# Editing a nanobody against a rubrerythrin diiron-binding domain

The surface that this nanobody covered on its target, a rubrerythrin diiron-binding domain-containing protein from Bacillota, was mostly helical, with a short loop. Acidic side chains ran along it, with lysines and a few hydrophobic residues among them.

Target sequence: MYGYMTYTVTPAQLLKAMRGEAEARKYYKQLISMAPNEKEADIIEHFYEDETKHLSKFRMLFEMITGKEPELKNIKSPDFGSYVEGIEQALLDELEAYEFYRDIYLSGNNPLVRDIFLEAFTDENEHAAHLNYLYTKEK

Starting nanobody sequence: QLQLVESGGGLVQAGGSMRLSCAASGFDPAAAMGWHRQAPGKQRELVAKIFGGRGRYDDSVKGRFTISRDNTKNTVYLQMNSLKVEDTAVYYCAARALVNLVFRDYWGQGTQVTVSS

Co-folded model of the target and the binder:
């Protein structure tokens, strides 16, 4: 018999989410440095800010649930050769994150968890739309 | 406690150079930071921004101004070369920070730059 419906996110899921957000921040920092113009840099800067917000909110949830600070080690560095290649990979990663966060949102009734993951997956979907736009412009 | 303190302004002759500094206490070294200016009777406008290792500039200052960051001193600089009378303004340091889960804009008190012909 399994636990309560009070929390529908686990510490392991939050660590995975936080690691993904930290890696995305590094990824977007690299893309900003390679952006061909100011408009595209501005768009990607918005992604970076959203990922920073997500990371902070997931960290807060982790600390509330566990009473401990999360430990995030071995955050992967970006590994792509061109701006367009980086945009395409980021698009696919955002869609994967979108599905992961939406599944967490759908799995329970805790209003704080739902609000945080609703914001996260809607942000990730918006990022995917913008990344597709950027890919189309630059391919 | 988040604080931005500008320094380095003053009077300079046209064609001259000046460096503005902004000491940024309590801000994430990766935070977006920049310089704005407001000339008499004009709206405040972006001059330069540094984020993600990329400096970005208003067209009116490209090639003359350089923004840089020294993370060891938590300080952002604006190097202004080939100054023109039109660059006369109060220059404000600005930054964005996530505070209480909300991104907010923060401003310094400003430093006057006067370029004489």
């Amino acid at each position: 018999m399994y636990g309560y419906m009070t929390y529908t996110v686990t510490p392991a899921q939050l660590l995975k989410a936080m690691r993904g957000e930290a890696e995305a921040r590094k990824y977007y920092k690299q893309l900003i440095s390679m952006a061909p113009n100011e408009k595209e840099a501005d768009i990607i800067e918005h992604f970076y800010e959203d990922e920073t917000k997500h990371l902070s909110k997931f960290r807060m949830l982790f600390e509330m649930i566990t009473g401990k600070e999360p430990e995030l080690k071995n955050i992967k560095s970006p590994d792509f050769g061109s701006y367009v290649e980086g945009i395409e990979q980021a698009l696919l990663d955002e869609l994967e994150a979108y599905e992961f966060y939406r599944d967490i949102y759908l799995s329970g009734n805790n209003p704080l968890v739902r609000d945080i993951f609703l914001e996260a997956f809607t942000d990730e979907n918006e990022h995917a739309a913008h990344l597709n736009y950027l890919y189309t412009k630059e391919k | 406690q988040l604080q931005l303190v500008e320094s380095g302004g003053g009077l300079v002759q046209a064609g001259g150079s000046m460096r503005l500094s902004c000491a940024a206490s309590g801000f994430d070294p990766a935070a977006a930071m920049g310089w704005h200016r407001q000339a008499p009777g004009k709206q405040r406008e972006l001059v330069a921004k540094i984020f993600g290792g990329r400096g970005r500039y208003d067209d009116s200052v490209k090639g003359r101004f350089t923004i840089s960051r020294d993370n060891t001193k938590n300080t952002v600089y604006l190097q202004m070369n080939s100054l023109k009378v039109e660059d006369t303004a109060v220059y404000y340091c600005a930054a964005r920070a996530l505070v209480n889960l909300v991104f907010r804009d923060y401003w310094g008190q400003g430093t006057q730059v006067t370029v004489s012909s």

Residues are numbered sequentially along each chain, not by an antibody scheme. All structures and outcomes were computed, so they are predictions of binding rather than measurements.

At the start, the binder's CDR2 loop set Lys49, Arg54 and Arg56 against the target's acidic Glu38, Asp42 and Glu45, and laid Phe51 across target Ile32, Glu45 and Tyr48. In CDR3, Arg96 paired with target Glu49, while Leu98, Leu101 and Phe103 covered the target helix from Glu49 to Met60. Each candidate carried one edit to the parent, the best design up to that point, and was compared with it.

## R56K

Replacing Arg56 in CDR2 with lysine gave a candidate that scored below the parent. The arginine had rested against target Glu38 and formed salt bridges with Glu38, Asp42 and Glu45. Lysine kept the positive charge, but the candidate could not be placed reliably on the target, so no particular lost contact could explain the result.

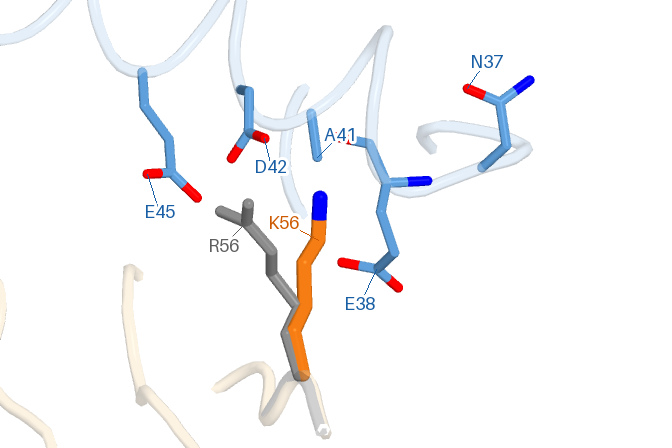
R56K laid onto the parent's pose, with the old side chain in gray, the new one in orange, and target Asn37, Glu38, Ala41, Asp42 and Glu45 in blue. Here and below, any dashes link polar atoms that lie close in one sampled model; a bond that most other predictions lack is treated as absent in the text.

## R56T

With threonine at the same position, the candidate scored about level with the parent, and Arg56 was retained. Thr56 still lay against target Glu38 but made none of the arginine's salt bridges. Elsewhere, binder Lys49 gained a bridge to target Asp42, while binder Arg54 lost its bridge to Glu38. A charge at position 56 thus appeared dispensable, perhaps because Lys49 could partly compensate.

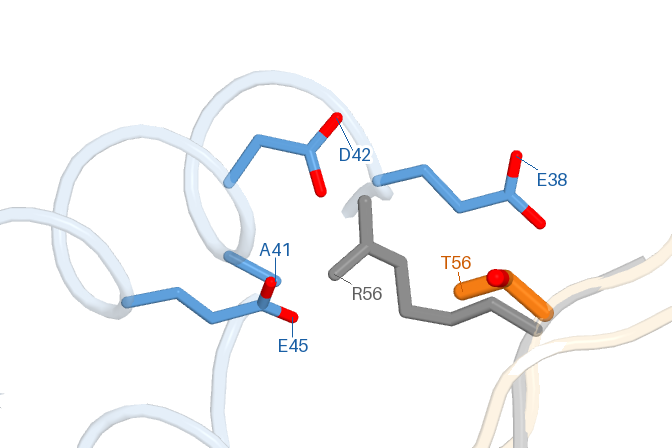
R56T beside target Glu38, Ala41, Asp42 and Glu45.

## A30D

Changing Ala30 in CDR1 to aspartate produced a candidate that scored far above the parent. Alanine had only grazed target Tyr48, whereas aspartate lay against target Lys29 and formed a salt bridge with it. This new charge pair was the likely source of the gain. In CDR3, Leu98 and Phe103 also picked up contact with target Lys53, and Leu101 lost contact with target Met60. A30D was carried forward.

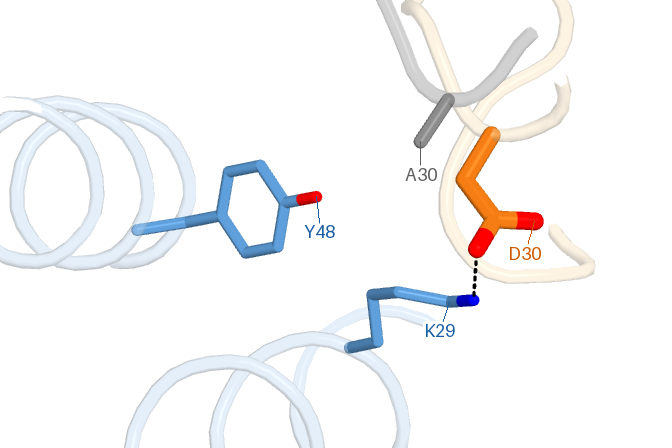
A30D with target Lys29 and Tyr48.

## L101F

Phenylalanine in place of Leu101 in CDR3 scored above the parent. In that parent, the leucine had rested only on target Lys57, while the aromatic ring reached Ser56, Lys57 and Met60. Its larger, flatter surface probably covered this stretch of helix more fully, including the hydrophobic methionine. The new parent carried both A30D and L101F.

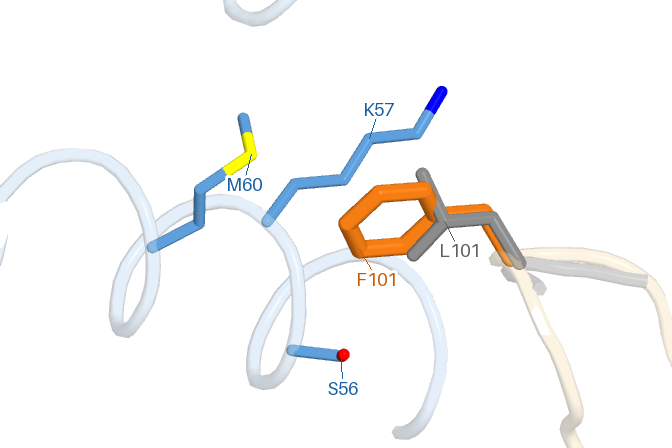
L101F with target Ser56, Lys57 and Met60.

## F51L

When Phe51 in CDR2 became leucine, the candidate scored below the parent. Both side chains touched target Ile32, Glu45 and Tyr48, so the list of partners did not explain the difference. The smaller leucine may have filled the space between them less completely than the ring did. Phe51 stayed.

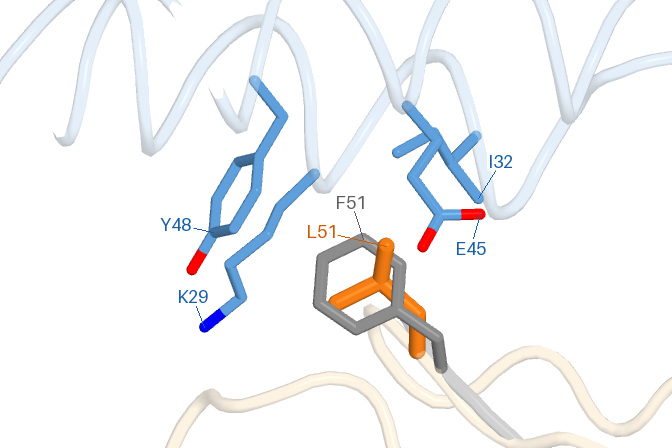
F51L among target Lys29, Ile32, Glu45 and Tyr48.

## R54H

The candidate with histidine instead of Arg54 in CDR2 scored below the parent. Arginine had hydrogen-bonded to the backbone of target Ile32 and Ala35, lain against both residues and Ala41, and formed a salt bridge with Glu38. Histidine touched only target Ser33. Being shorter and mostly uncharged, it probably could not span the same site. Binder Arg56 gained contact with target Ala41 and a bridge to Glu45, but the edit was still set aside.

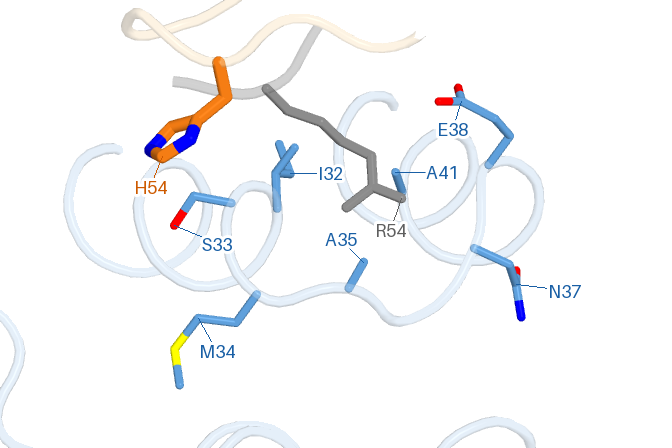
R54H with target Ile32, Ser33, Met34, Ala35, Asn37, Glu38 and Ala41.

## F103D

Exchanging Phe103 in CDR3 for aspartate gave a candidate that scored below the parent. The ring had covered target Glu49 and Thr52; aspartate kept only Thr52, and the binder shifted on the target. Binder Arg54 and Arg96 lost their bridges to target Glu38 and Glu49, respectively, and binder Leu98 came away from Thr52.

In the new pose, binder Phe51 reached target Lys29, binder Phe101 reached target Met18, and binder Arg56 paired with target Glu45. These gains apparently did not offset removing the ring and placing a negative charge near Glu49, and the parent stood.

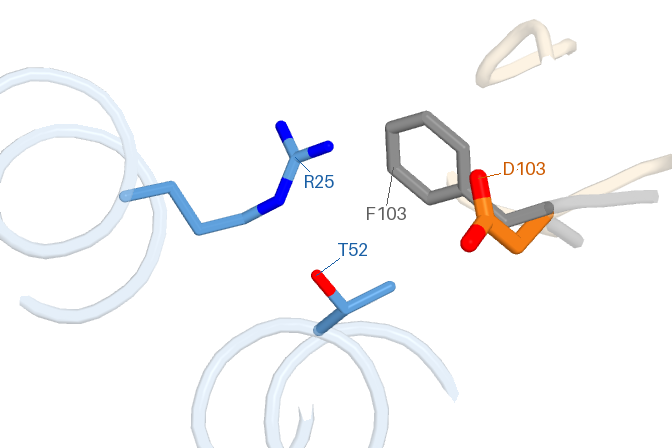
F103D with target Arg25 and Thr52, the parent binder laid onto the new pose.

## D30S

Serine in place of Asp30 in CDR1 scored below the parent. The salt bridge to target Lys29 disappeared, leaving only glancing contacts with target Arg25, Lys29 and Tyr48. Since both alanine and serine fell short of aspartate, the negative charge seemed to matter more than small size or polarity alone. Asp30 was kept.

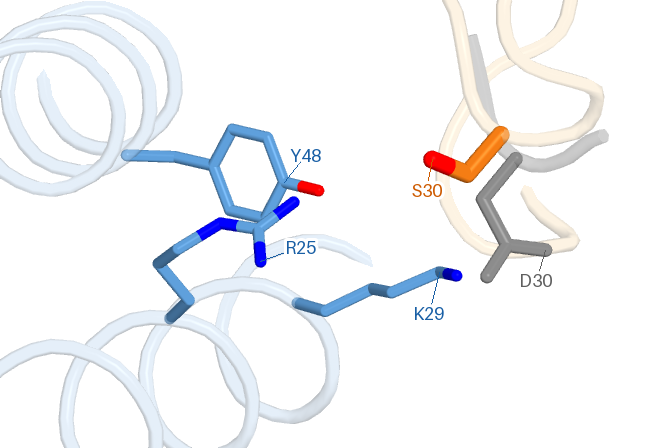
D30S near target Arg25, Lys29 and Tyr48.

## K49N

With Lys49 in CDR2 changed to asparagine, the candidate scored below the parent. Lysine had formed a salt bridge with target Glu45, whereas the shorter, neutral asparagine made no lasting contact. A backbone hydrogen bond appeared between binder Gly52 and target Ser33, but it seemingly could not replace the charge pair. Lys49 remained.

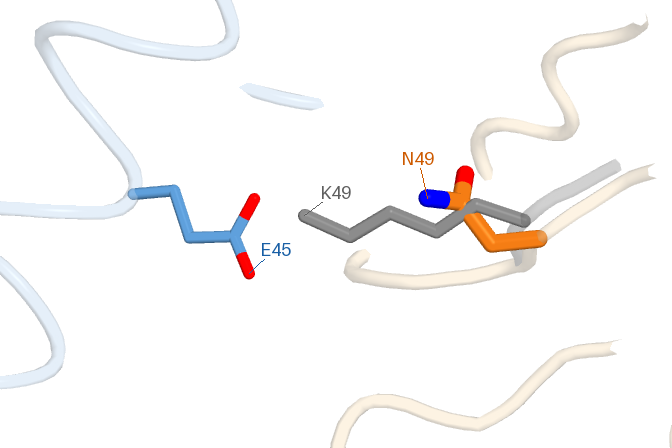
K49N with target Glu45.

## F103K

A lysine at CDR3 position 103 scored far below the parent's phenylalanine and was not adopted. The ring had lain on target Glu49 and Thr52, but no dependable pose emerged for the candidate, leaving its contacts unknown. Although a positive charge might seem suited to Glu49, this result and F103D together suggested that the position favored a broad nonpolar surface.

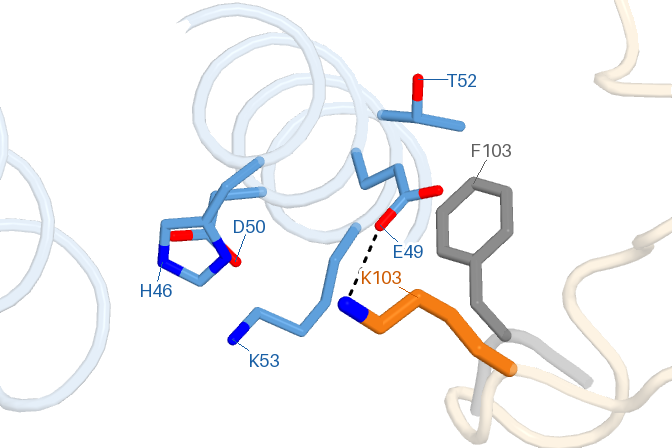
F103K with target His46, Glu49, Asp50, Thr52 and Lys53.

## R96H

Substituting histidine for Arg96 in CDR3 yielded a candidate that scored far below the parent. The partner was still target Glu49, but the salt bridge became a hydrogen bond. A largely neutral ring probably offered the carboxylate much less attraction than a long, positively charged side chain had. Arg96 was retained.

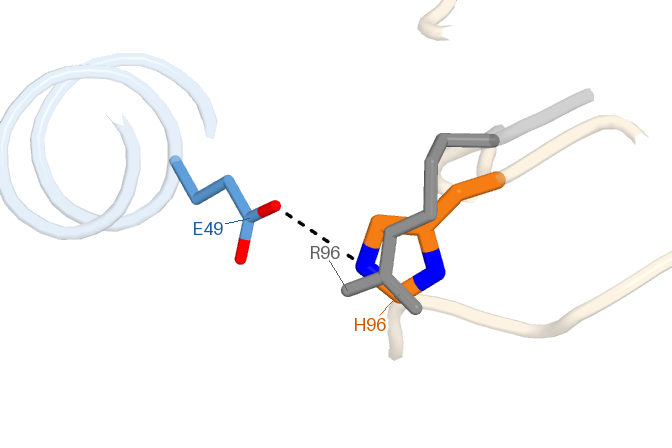
R96H with target Glu49.

## F101Q

The candidate carrying glutamine in place of Phe101 in CDR3 scored below the parent. Glutamine hydrogen-bonded to target Ser56 and stayed against Lys57 but lost Met60, while binder Phe103 regained contact with target Lys53. As with leucine, the likely shortfall was poorer coverage of the helix, which an added hydrogen bond did not repay. Phe101 stayed.

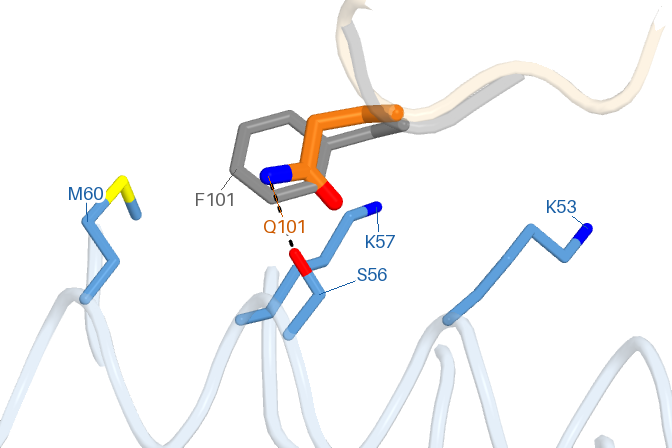
F101Q beside target Lys53, Ser56, Lys57 and Met60.

## F51E

Glutamate at CDR2 position 51 scored far below the parent's phenylalanine. It still touched target Ile32 and Glu45 but lost Tyr48, and binder Arg54 no longer rested against target Ala35. New bridges from binder Lys49 to target Asp42 and from binder Arg56 to Glu45 did not rescue the edit. Leucine had at least preserved nonpolar character, whereas glutamate put a charge against an isoleucine and another acid, which plausibly explained the larger penalty.

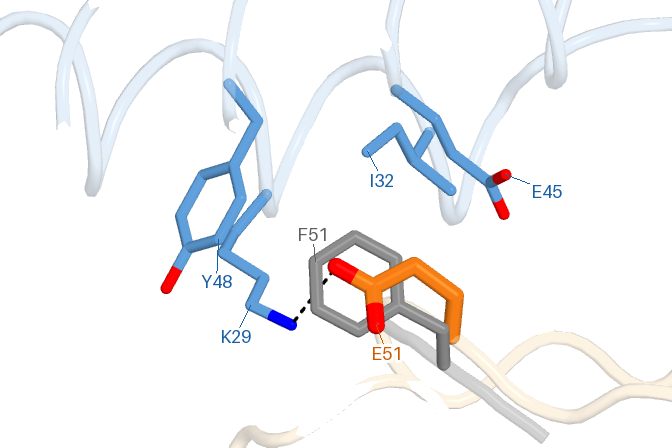
F51E among target Lys29, Ile32, Glu45 and Tyr48.

## R96K

When lysine replaced Arg96 in CDR3, the candidate scored below the parent and was set aside. Both residues formed a salt bridge with target Glu49, so the contacts alone did not separate them. The order of arginine, then lysine, then histidine suggested that positive charge mattered and that arginine's flat guanidinium group, able to engage both carboxylate oxygens, added something more.

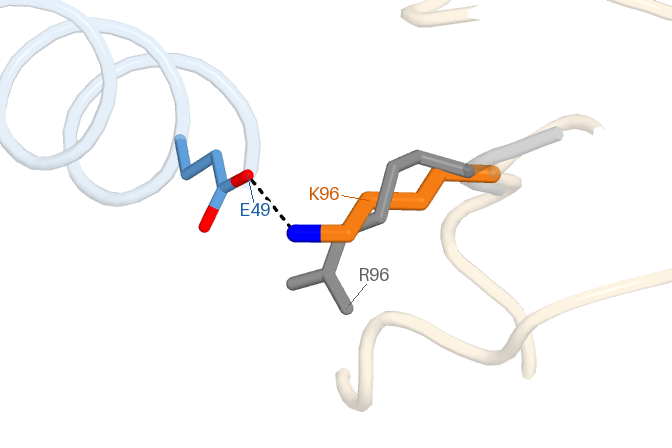
R96K with target Glu49.

## F103R

Changing Phe103 in CDR3 to arginine gave a candidate that scored far below the parent. As with lysine, the modelled pose was too uncertain to show what replaced the ring's contacts with target Glu49 and Thr52. Bulk alone was apparently insufficient, and every charged replacement tried here fell short. Phe103 was kept.

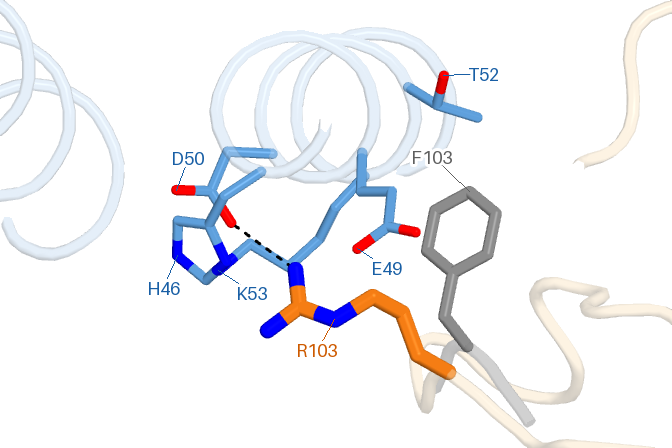
F103R with target His46, Glu49, Asp50, Thr52 and Lys53.

## G55T

Threonine in place of Gly55 in CDR2 scored above the parent. Glycine had made no persistent contact, and threonine only brushed target Glu38, so direct contacts offered little explanation. A branched side chain may have steadied the loop between binder Arg54 and Arg56. The edit was carried forward.

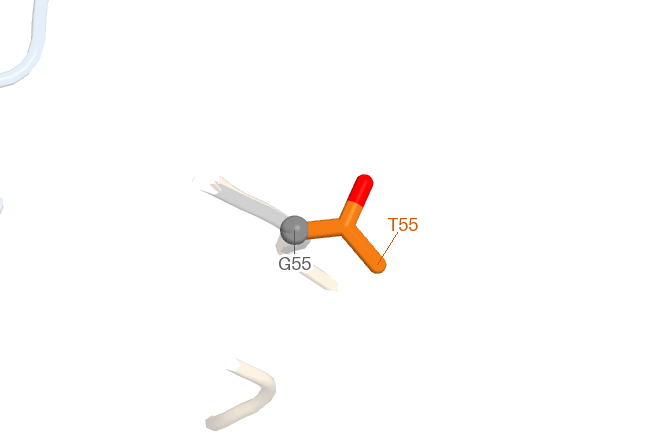
G55T, with no target residue close enough to be drawn.

## A30D, L101F and G55T together

The best design overall combined A30D, L101F and G55T. It scored far above the starting nanobody in predicted binding, and its interface was modelled with confidence.

Final nanobody sequence: QLQLVESGGGLVQAGGSMRLSCAASGFDPDAAMGWHRQAPGKQRELVAKIFGGRTRYDDSVKGRFTISRDNTKNTVYLQMNSLKVEDTAVYYCAARALVNFVFRDYWGQGTQVTVSS

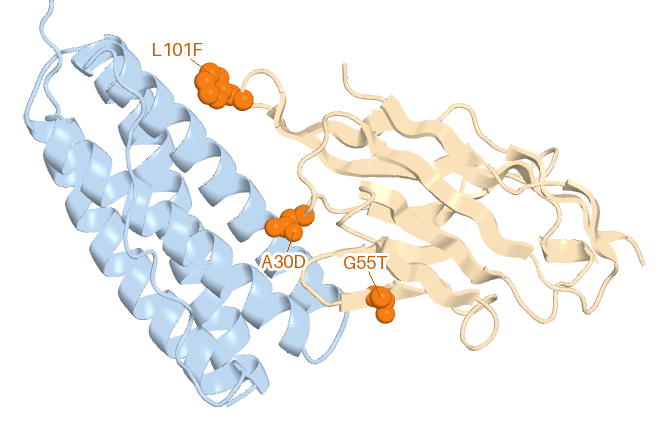
The whole final complex, with the target in pale blue, the binder in pale orange and the side chains changed by A30D, L101F and G55T as orange spheres.

## What this target wants from a binder

The predictions favored charges matched to specific partners. On the binder, these were an acidic residue at position 30 for target Lys29, lysine at 49 for target Glu45, and arginine at 96 for target Glu49. Arginine was also preferred at 54, where it reached both target Glu38 and the neighboring backbone. Binder position 56 accepted threonine about as well as arginine, though not lysine, and threonine was favored over glycine at 55 despite making little contact.

The predictions also favored aromatic rings on the helical surface: binder Phe51 over target Ile32, Glu45 and Tyr48, binder Phe101 over target Ser56, Lys57 and Met60, and binder Phe103 over target Glu49 and Thr52. Binder Leu98 covered target Thr52 and Lys53 but was never varied.

The edits to avoid were those that neutralized the charges at binder positions 30, 49, 54 or 96, or traded the rings for aliphatic, polar or charged side chains. The largest predicted losses came from glutamate at 51, histidine at 96, and lysine or arginine at 103. Even on this acidic surface, a positive charge was a poor substitute for a well-placed ring.